The target is an RNA polymerase sigma-70 ECF-like HTH domain-containing protein from Eubacteriales.

Target sequence: MNDALNTKILLTLYKRIPEEIRRNEKKVLKIASRSFYGYGAAETMKTYEKIIDMNDEKIRLINLKLLIDKAFNLLVSEDMRVIIMRFIKGLTFQEMADELDVSIRQVFRLYDTAITSFTTQLEYLKFPQEKIAAEFGDLMIYKETCFRLSNEYGVMD

Starting minibinder sequence: MKISREIAIALSLMRAHLAFLSRRIERVERGADGLSGGERRRRLRGLRAFYDMVESYYNSVVERVEREAAAQ

Folding the sequences together gives this model.
Amino acid sequence: MNDALNTKILLTLYKRIPEEIRRNEKKVLKIASRSFYGYGAAETMKTYEKIIDMNDEKIRLINLKLLIDKAFNLLVSEDMRVIIMRFIKGLTFQEMADELDVSIRQVFRLYDTAITSFTTQLEYLKFPQEKIAAEFGDLMIYKETCFRLSNEYGVMD
Amino acid sequence: MKISREIAIALSLMRAHLAFLSRRIERVERGADGLSGGERRRRLRGLRAFYDMVESYYNSVVERVEREAAAQ
């Protein structure tokens, strides 16, 4: 199922979300610790706006993680195991085949089934592929992941 | 009012800035900086405009937070 590109993007970036939230939090503290009383009004107001924008980005990252967590919790255990092996543990398809004691062709079938199942749960949660891109597509972590996956599959945005 | 840490930081910075500007305005009003005439009036107008911008933005953020809390 290649129409599930946005599902693969979400699963690929999932592991990075907590670190991205922490980076955002640390950057706000760094901005706040700087002295800018010598700045003019325009620069000062941009600083406040930046902190508010970073809070908004943090909330979007939290909501994205909650969406993925909800979809994950709706999976049957077999599909959950396959996704954990591929996207959390980072196993190659061959490593998955070795661990499951099945052919690599069977791993591809299990993978396709798990991706389809996750996509179905996202749709149940009111997040079809186009809405995922619309709601989260401008996040830097999303764009980076999309670019990386497009290069791996030979598909450009 | 329930607010994120980042919003609390922004509001705290704005409050500190308002206090700083208020003290600066008072110093210029009483002539402590040695300015007089048109230069003093020009300086005060700039400082008061800056104060008003920070205060207006502060209030807009508070209103946004209150609106979001009421929607929960």
């Amino acid at each position: 199922m290649n129409d599930a590109l946005n599902t693969k993007i979400l699963l690929t970036l999932y592991k990075r979300i907590p670190e991205e939230i922490r980076r955002n939090e640390k950057k706000v503290l760094k901005i706040a610790s700087r002295s800018f009383y010598g700045y003019g009004a325009a620069e000062t107001m941009k600083t406040y706006e930046k902190i508010i924008d970073m809070n908004d980005e943090k909330i979007r990252l939290i909501n994205l993680k909650l969406l993925i967590d909800k979809a994950f919790n709706l999976l049957v255990s077999e599909d959950m195991r396959v996704i954990i092996m591929r996207f959390i543990k980072g196993l190659t398809f061959q490593e998955m085949a070795d661990e499951l004691d099945v052919s690599i062709r069977q791993v591809f079938r299990l993978y396709d089934t798990a991706i389809t199942s996750f996509t179905t749960q996202l749709e149940y949660l009111k997040f079809p592929q186009e809405k995922i891109a619309a709601e989260f597509g401008d996040l830097m972590i999303y764009k980076e992941t999309c670019f990386r996956l497009s290069n791996e599959y030979g598909v450009m945005d | 009012m329930k607010i994120s840490r980042e919003i609390a930081i922004a509001l705290s910075l704005m409050r500190a800035h308002l206090a700083f500007l208020s003290r600066r305005i008072e110093r210029v009003e009483r002539g402590a900086d040695g300015l007089s005439g048109g230069e003093r009036r020009r300086r005060l107008r700039g400082l008061r405009a800056f104060y008003d911008m920070v205060e207006s933005y502060y209030n807009s953020v508070v209103e946004r937070v209150e609106r979001e809390a009421a929607a929960q």

All structures and binding effects described here come from computation, not from measurement.

Arg5→Phe, in the binder's first helix, was predicted to boost binding. The arginine had only grazed the target's Leu29, whereas the ring lay against both Leu29 and Glu25, plausibly covering more nonpolar surface. Further along the helix, Ile9 gained contact with target Val28, Leu13 and His17 settled against target Tyr48, and His17 left target Thr44. This variant became the working design.

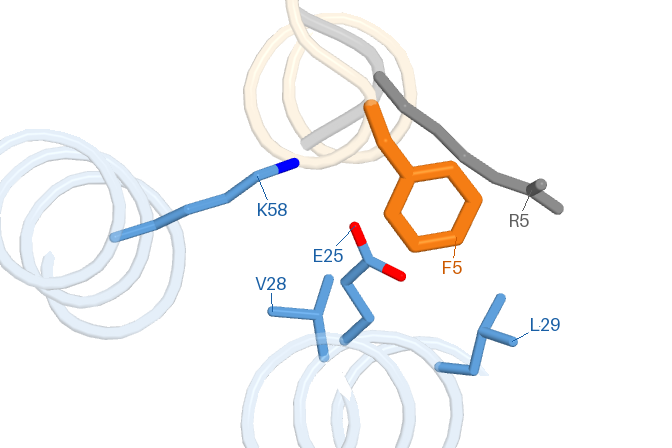
Arg5→Phe is shown with the old side chain in gray, the new one in orange and target residues Glu25, Val28, Leu29 and Lys58 in blue. Dashes in these pictures mark polar contacts in a single prediction; a bond that most other predictions lack is treated as absent in the text.

Glu6→Gln, at the next binder position, left predicted binding about the same. Glutamate had formed a salt bridge with target Lys58 but sat near the like charge of target Glu25. The neutral amide shed both interactions, kept the packing on target Val28, Asn55 and Lys58, and hydrogen-bonded to target Asn24. Gains and losses may have canceled, and Glu6 stayed.

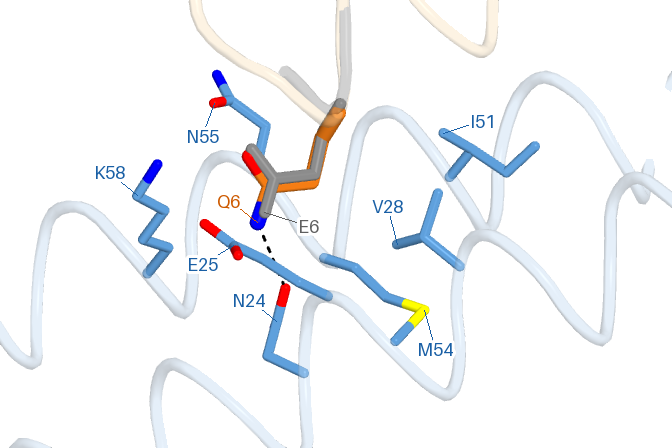
Glu6→Gln is shown with target Asn24, Glu25, Val28, Asn55 and Lys58.

With Val54→Ala in the second helix, the binder was predicted to bind far more weakly. Valine had rested against target Tyr48, and the variant could not be placed reliably on the target. A lone methyl group was probably too small to support the tyrosine ring.

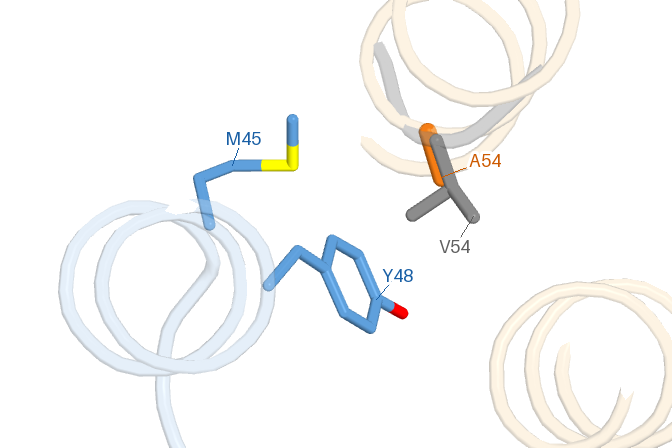
Val54→Ala, overlaid on the working design's pose, is shown with target Met45 and Tyr48.

The predicted effect of Ala16→Trp, in the first helix, was neutral. Alanine had just brushed target Tyr37, while the much larger indole reached target Phe36. The added aromatic contact brought no evident benefit, and alanine was retained.

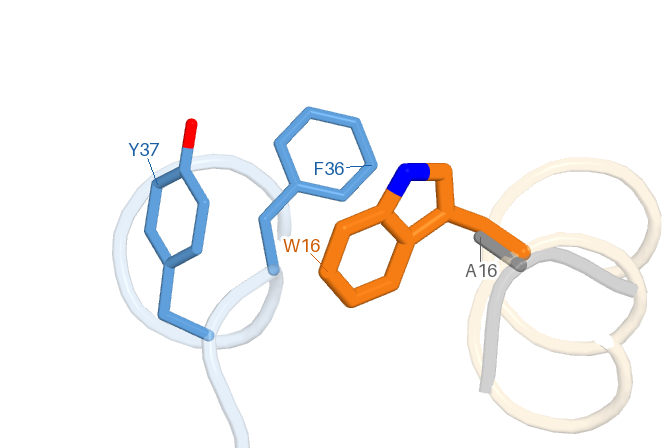
Ala16→Trp is shown with target Phe36 and Tyr37.

The Glu6→Asn variant was predicted to bind more tightly. Asparagine gave up the salt bridge to target Lys58, escaped the repulsion from Glu25, packed on Val28 and Asn55, and hydrogen-bonded to Asn24. Glutamine had made that bond too, so the advantage may lie in a shorter amide that fits more closely and has less flexibility to lose. Asn6 joined Phe5 in the working design.

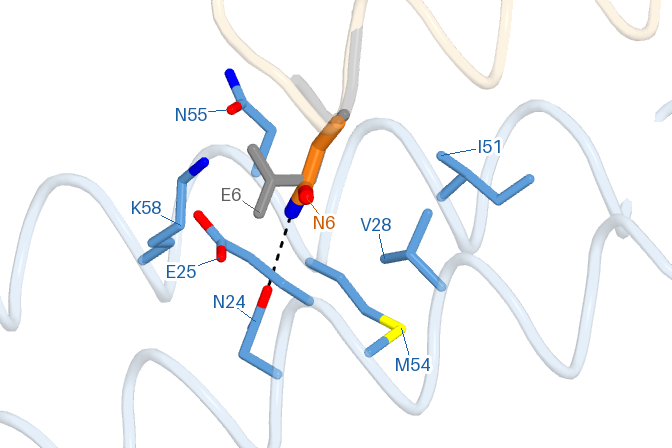
Glu6→Asn is shown with target Asn24, Glu25, Val28, Asn55 and Lys58.

Met14→Glu, in the first helix, was predicted to diminish binding sharply. Methionine had packed against target Tyr48, and with glutamate no dependable model of the complex emerged. The likely cost was putting a charge, which needs water or a polar partner, into a nonpolar contact.

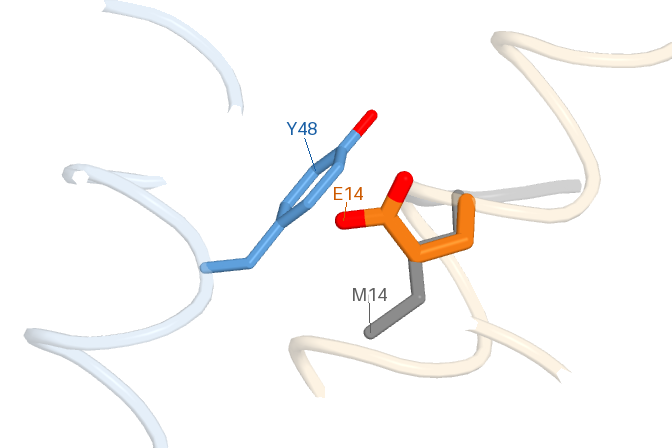
Met14→Glu, overlaid on the working design's pose, is shown with target Tyr48.

Phe5→Leu/Phe20→His, both in the first helix, made little difference to predicted binding. Leucine lost the ring's contacts with target Glu25 and Leu29 and only skimmed Lys58, while histidine leaned on target Tyr37 as phenylalanine had. Their separate effects were unknown, but the result suggested that a ring at binder position 5 was not essential. Neither substitution was kept.

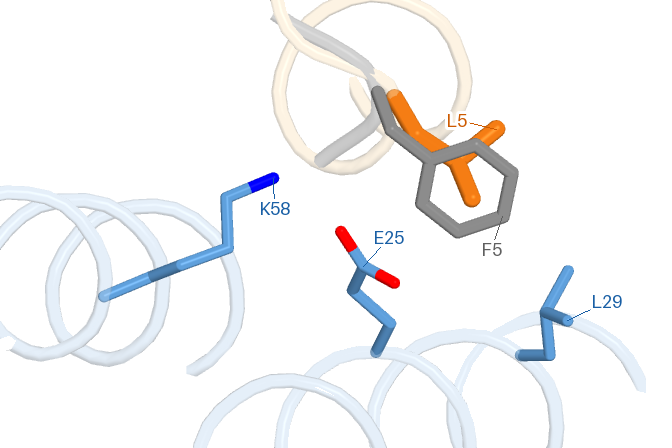
Phe5→Leu is shown with target Glu25, Leu29 and Lys58.

For Asn6→Asp, the predicted effect was strongly negative. Aspartate still packed on target Val28 and Asn55 and formed a salt bridge with Lys58, but the hydrogen bond to Asn24 disappeared. Binder Phe5, Ile9 and Leu13 lost their respective contacts with target Glu25, Val28 and Tyr48, while His17 regained target Thr44. Since glutamate had matched glutamine here, charge alone seemed an insufficient explanation. A carboxylate held so close to the backbone may have unsettled the helix's fit.

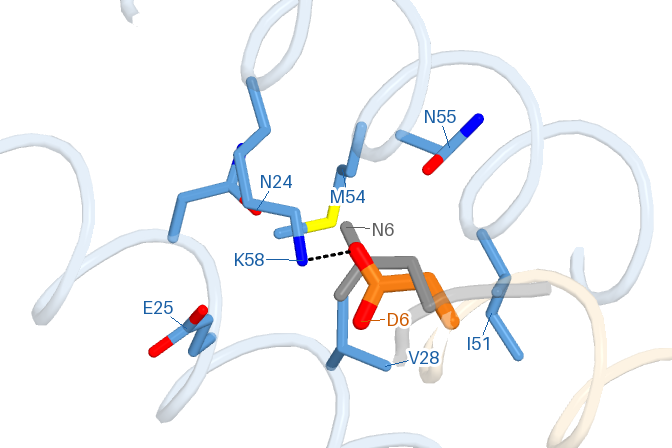
Asn6→Asp is shown with target Asn24, Glu25, Val28, Asn55 and Lys58.

His17→Ile, in the first helix, gave a variant predicted to bind much more weakly. Histidine had packed on target Tyr37 and Tyr48 and hydrogen-bonded to the latter. Isoleucine has neither a flat ring nor a polar group, which may be why the variant found no convincing binding arrangement.

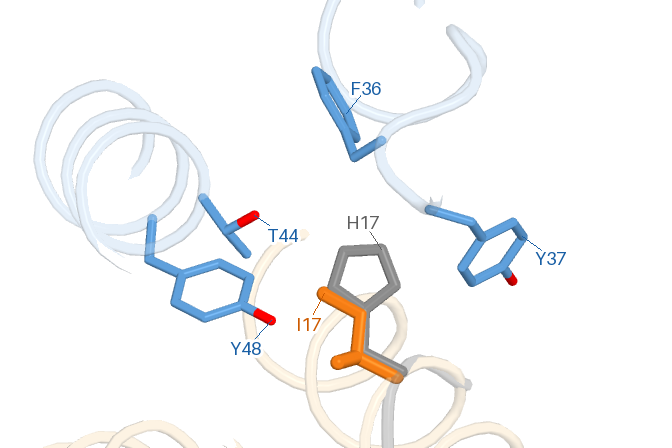
His17→Ile, overlaid on the working design's pose, is shown with target Phe36, Tyr37, Thr44 and Tyr48.

Ala10→Pro/Met53→Phe, one substitution in each helix, was predicted to diminish binding greatly. Alanine had sat against target Ile51 and methionine against target Ala41, but the variant's position on the target was uncertain. Proline could have distorted the first helix, or the rigid ring could have crowded the interface. Made together, the changes could not be judged separately.

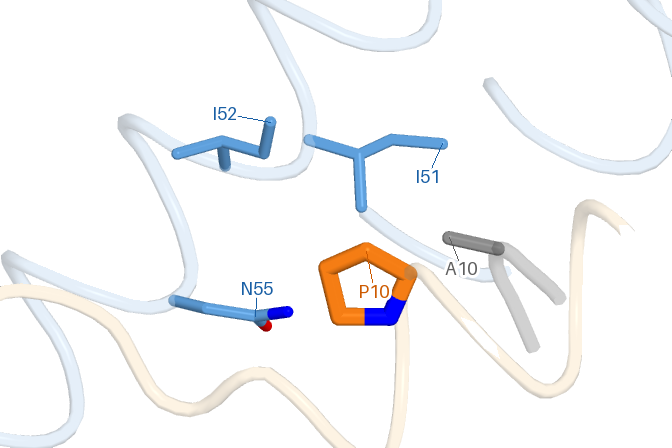
Ala10→Pro is shown with target Ile51, Ile52 and Asn55.

The binder carrying His17→Phe was predicted to bind more weakly. The new ring touched target Thr44 but lost histidine's packing on Tyr37 and Tyr48, along with the hydrogen bond. This was a milder setback than isoleucine, suggesting that ring shape helped but that histidine's polar nitrogens mattered as well.

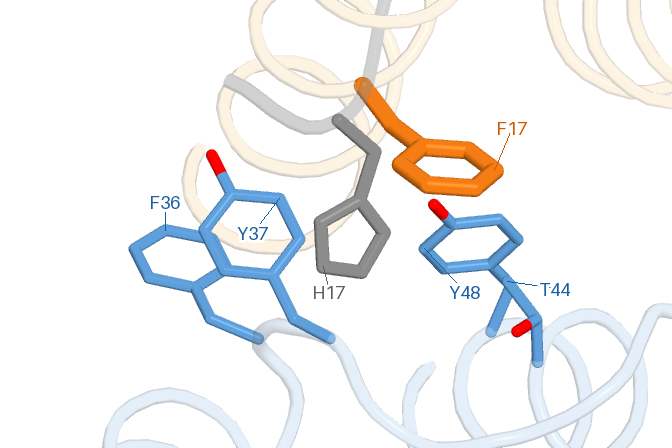
His17→Phe is shown with target Phe36, Tyr37, Thr44 and Tyr48.

Tyr57→Leu, in the second helix, had a large negative predicted effect. Leucine kept tyrosine's contacts with target Met45 and Tyr48 and exchanged Glu49 for Ile52. Elsewhere, binder Met53 parted from target Ala41 and binder Val61 from target Ile52, although binder Ala16 moved against target Tyr37. A broad aromatic side chain may be needed to seat this helix.

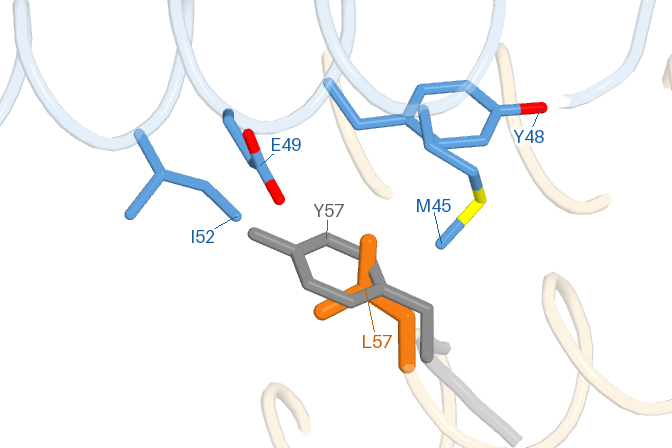
Tyr57→Leu is shown with target Met45, Tyr48, Glu49 and Ile52.

Ile9→Leu, in the first helix, was predicted to diminish binding substantially. Isoleucine had packed on target Val28 and Leu29. Leucine kept Val28 but traded Leu29 for Ala32, and binder Asn6 gained a hydrogen bond to target Lys58. The position of the side-chain branch may matter, though these modest shifts did not explain so large a loss.

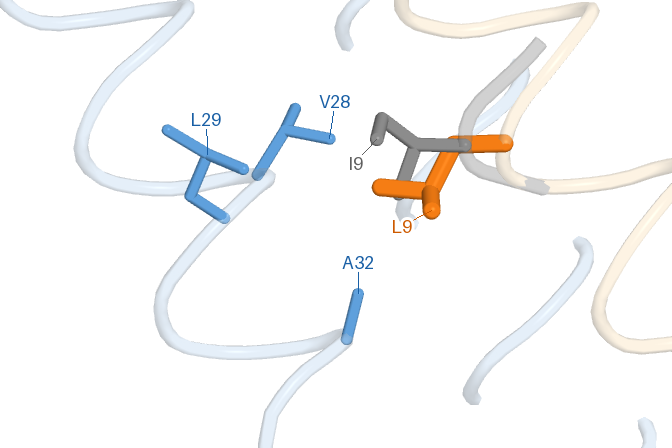
Ile9→Leu is shown with target Val28, Leu29 and Ala32.

With Leu13→Pro, the predicted effect was again strongly negative. Leucine had reached from the middle of the first helix to target Ala32 and Tyr48, and the variant yielded no trustworthy bound structure. Proline lacks both that reach and the backbone hydrogen a helix uses, so packing and fold may both have suffered.

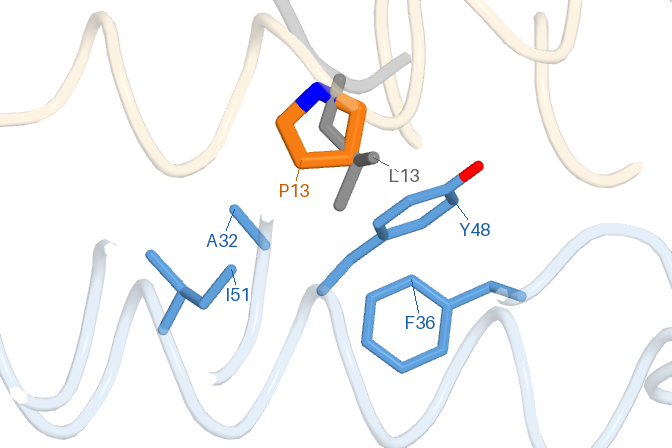
Leu13→Pro, overlaid on the working design's pose, is shown with target Ala32, Phe36, Tyr48 and Ile51.

Ala16→Gly left predicted binding essentially unchanged. Like alanine, glycine made only glancing contact with target Tyr37. Taken with the tryptophan variant, this suggested that side-chain size mattered little at this binder position. Alanine remained.

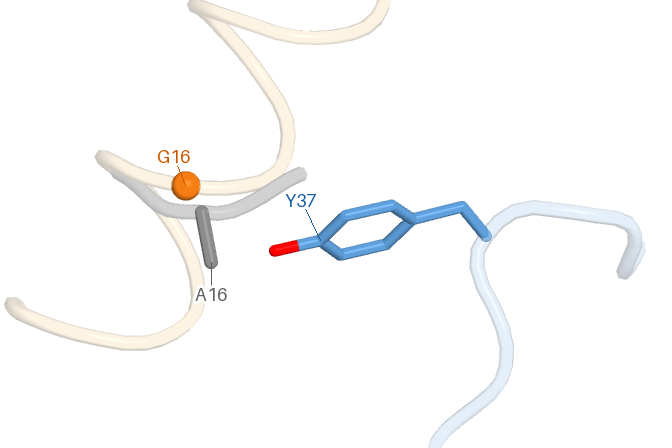
Ala16→Gly is shown with target Tyr37.

Phe20→Ala/Tyr57→Phe, one substitution in each helix, was predicted to boost binding. Alanine preserved the contact with target Tyr37, which binder Leu21 and Phe50 now reached as well. Phe57 kept tyrosine's packing on target Met45, Tyr48 and Glu49 and added Ile52. Removing bulk at position 20 may have let its neighbors close in, and dropping the hydroxyl at 57 may have suited a largely nonpolar patch, but neither change was tested alone. Both entered the working design.

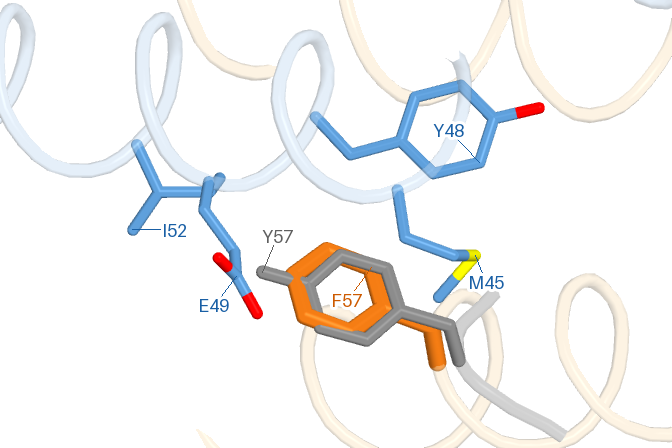
Tyr57→Phe is shown with target Met45, Tyr48, Glu49 and Ile52.

The best design overall thus carried Arg5→Phe/Glu6→Asn/Phe20→Ala/Tyr57→Phe. It was predicted to bind far more tightly than the starting minibinder, and its interface was modeled with confidence.

Final sequence: MKISFNIAIALSLMRAHLAALSRRIERVERGADGLSGGERRRRLRGLRAFYDMVESFYNSVVERVEREAAAQ

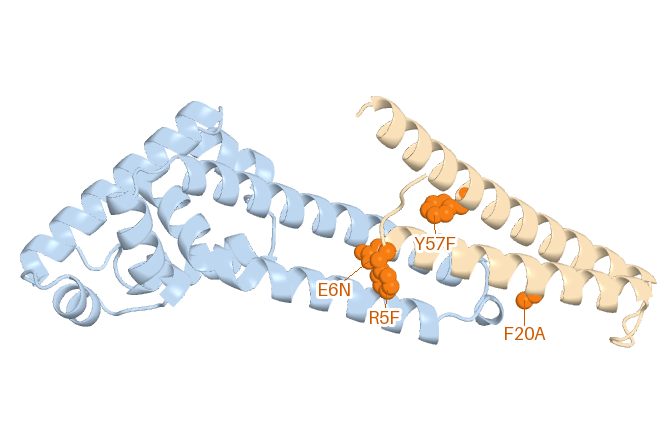
The final complex is shown with the target in pale blue, the binder in pale orange and the side chains that differ from the start as orange spheres.

For this target, the predictions favor a binder that surrounds the target's Tyr48 from both helices. That means nonpolar side chains at binder positions 13, 14 and 54 (leucine, methionine and valine here), a hydrogen-bonding histidine at 17, and an aromatic ring at 57. Near the target's Asn24, Val28 and Leu29, they favor a short neutral amide at binder position 6, isoleucine at 9 and, less strictly, phenylalanine at 5. Binder position 16 appears permissive, and alanine suffices at 20, at least alongside Phe57.

The predictions argue against aspartate at binder position 6, even with its salt bridge, and against glutamate at 14. They also disfavor leucine at 9 or 57, a purely nonpolar side chain at 17, a smaller one at 54, and proline within the interface stretch of the first helix.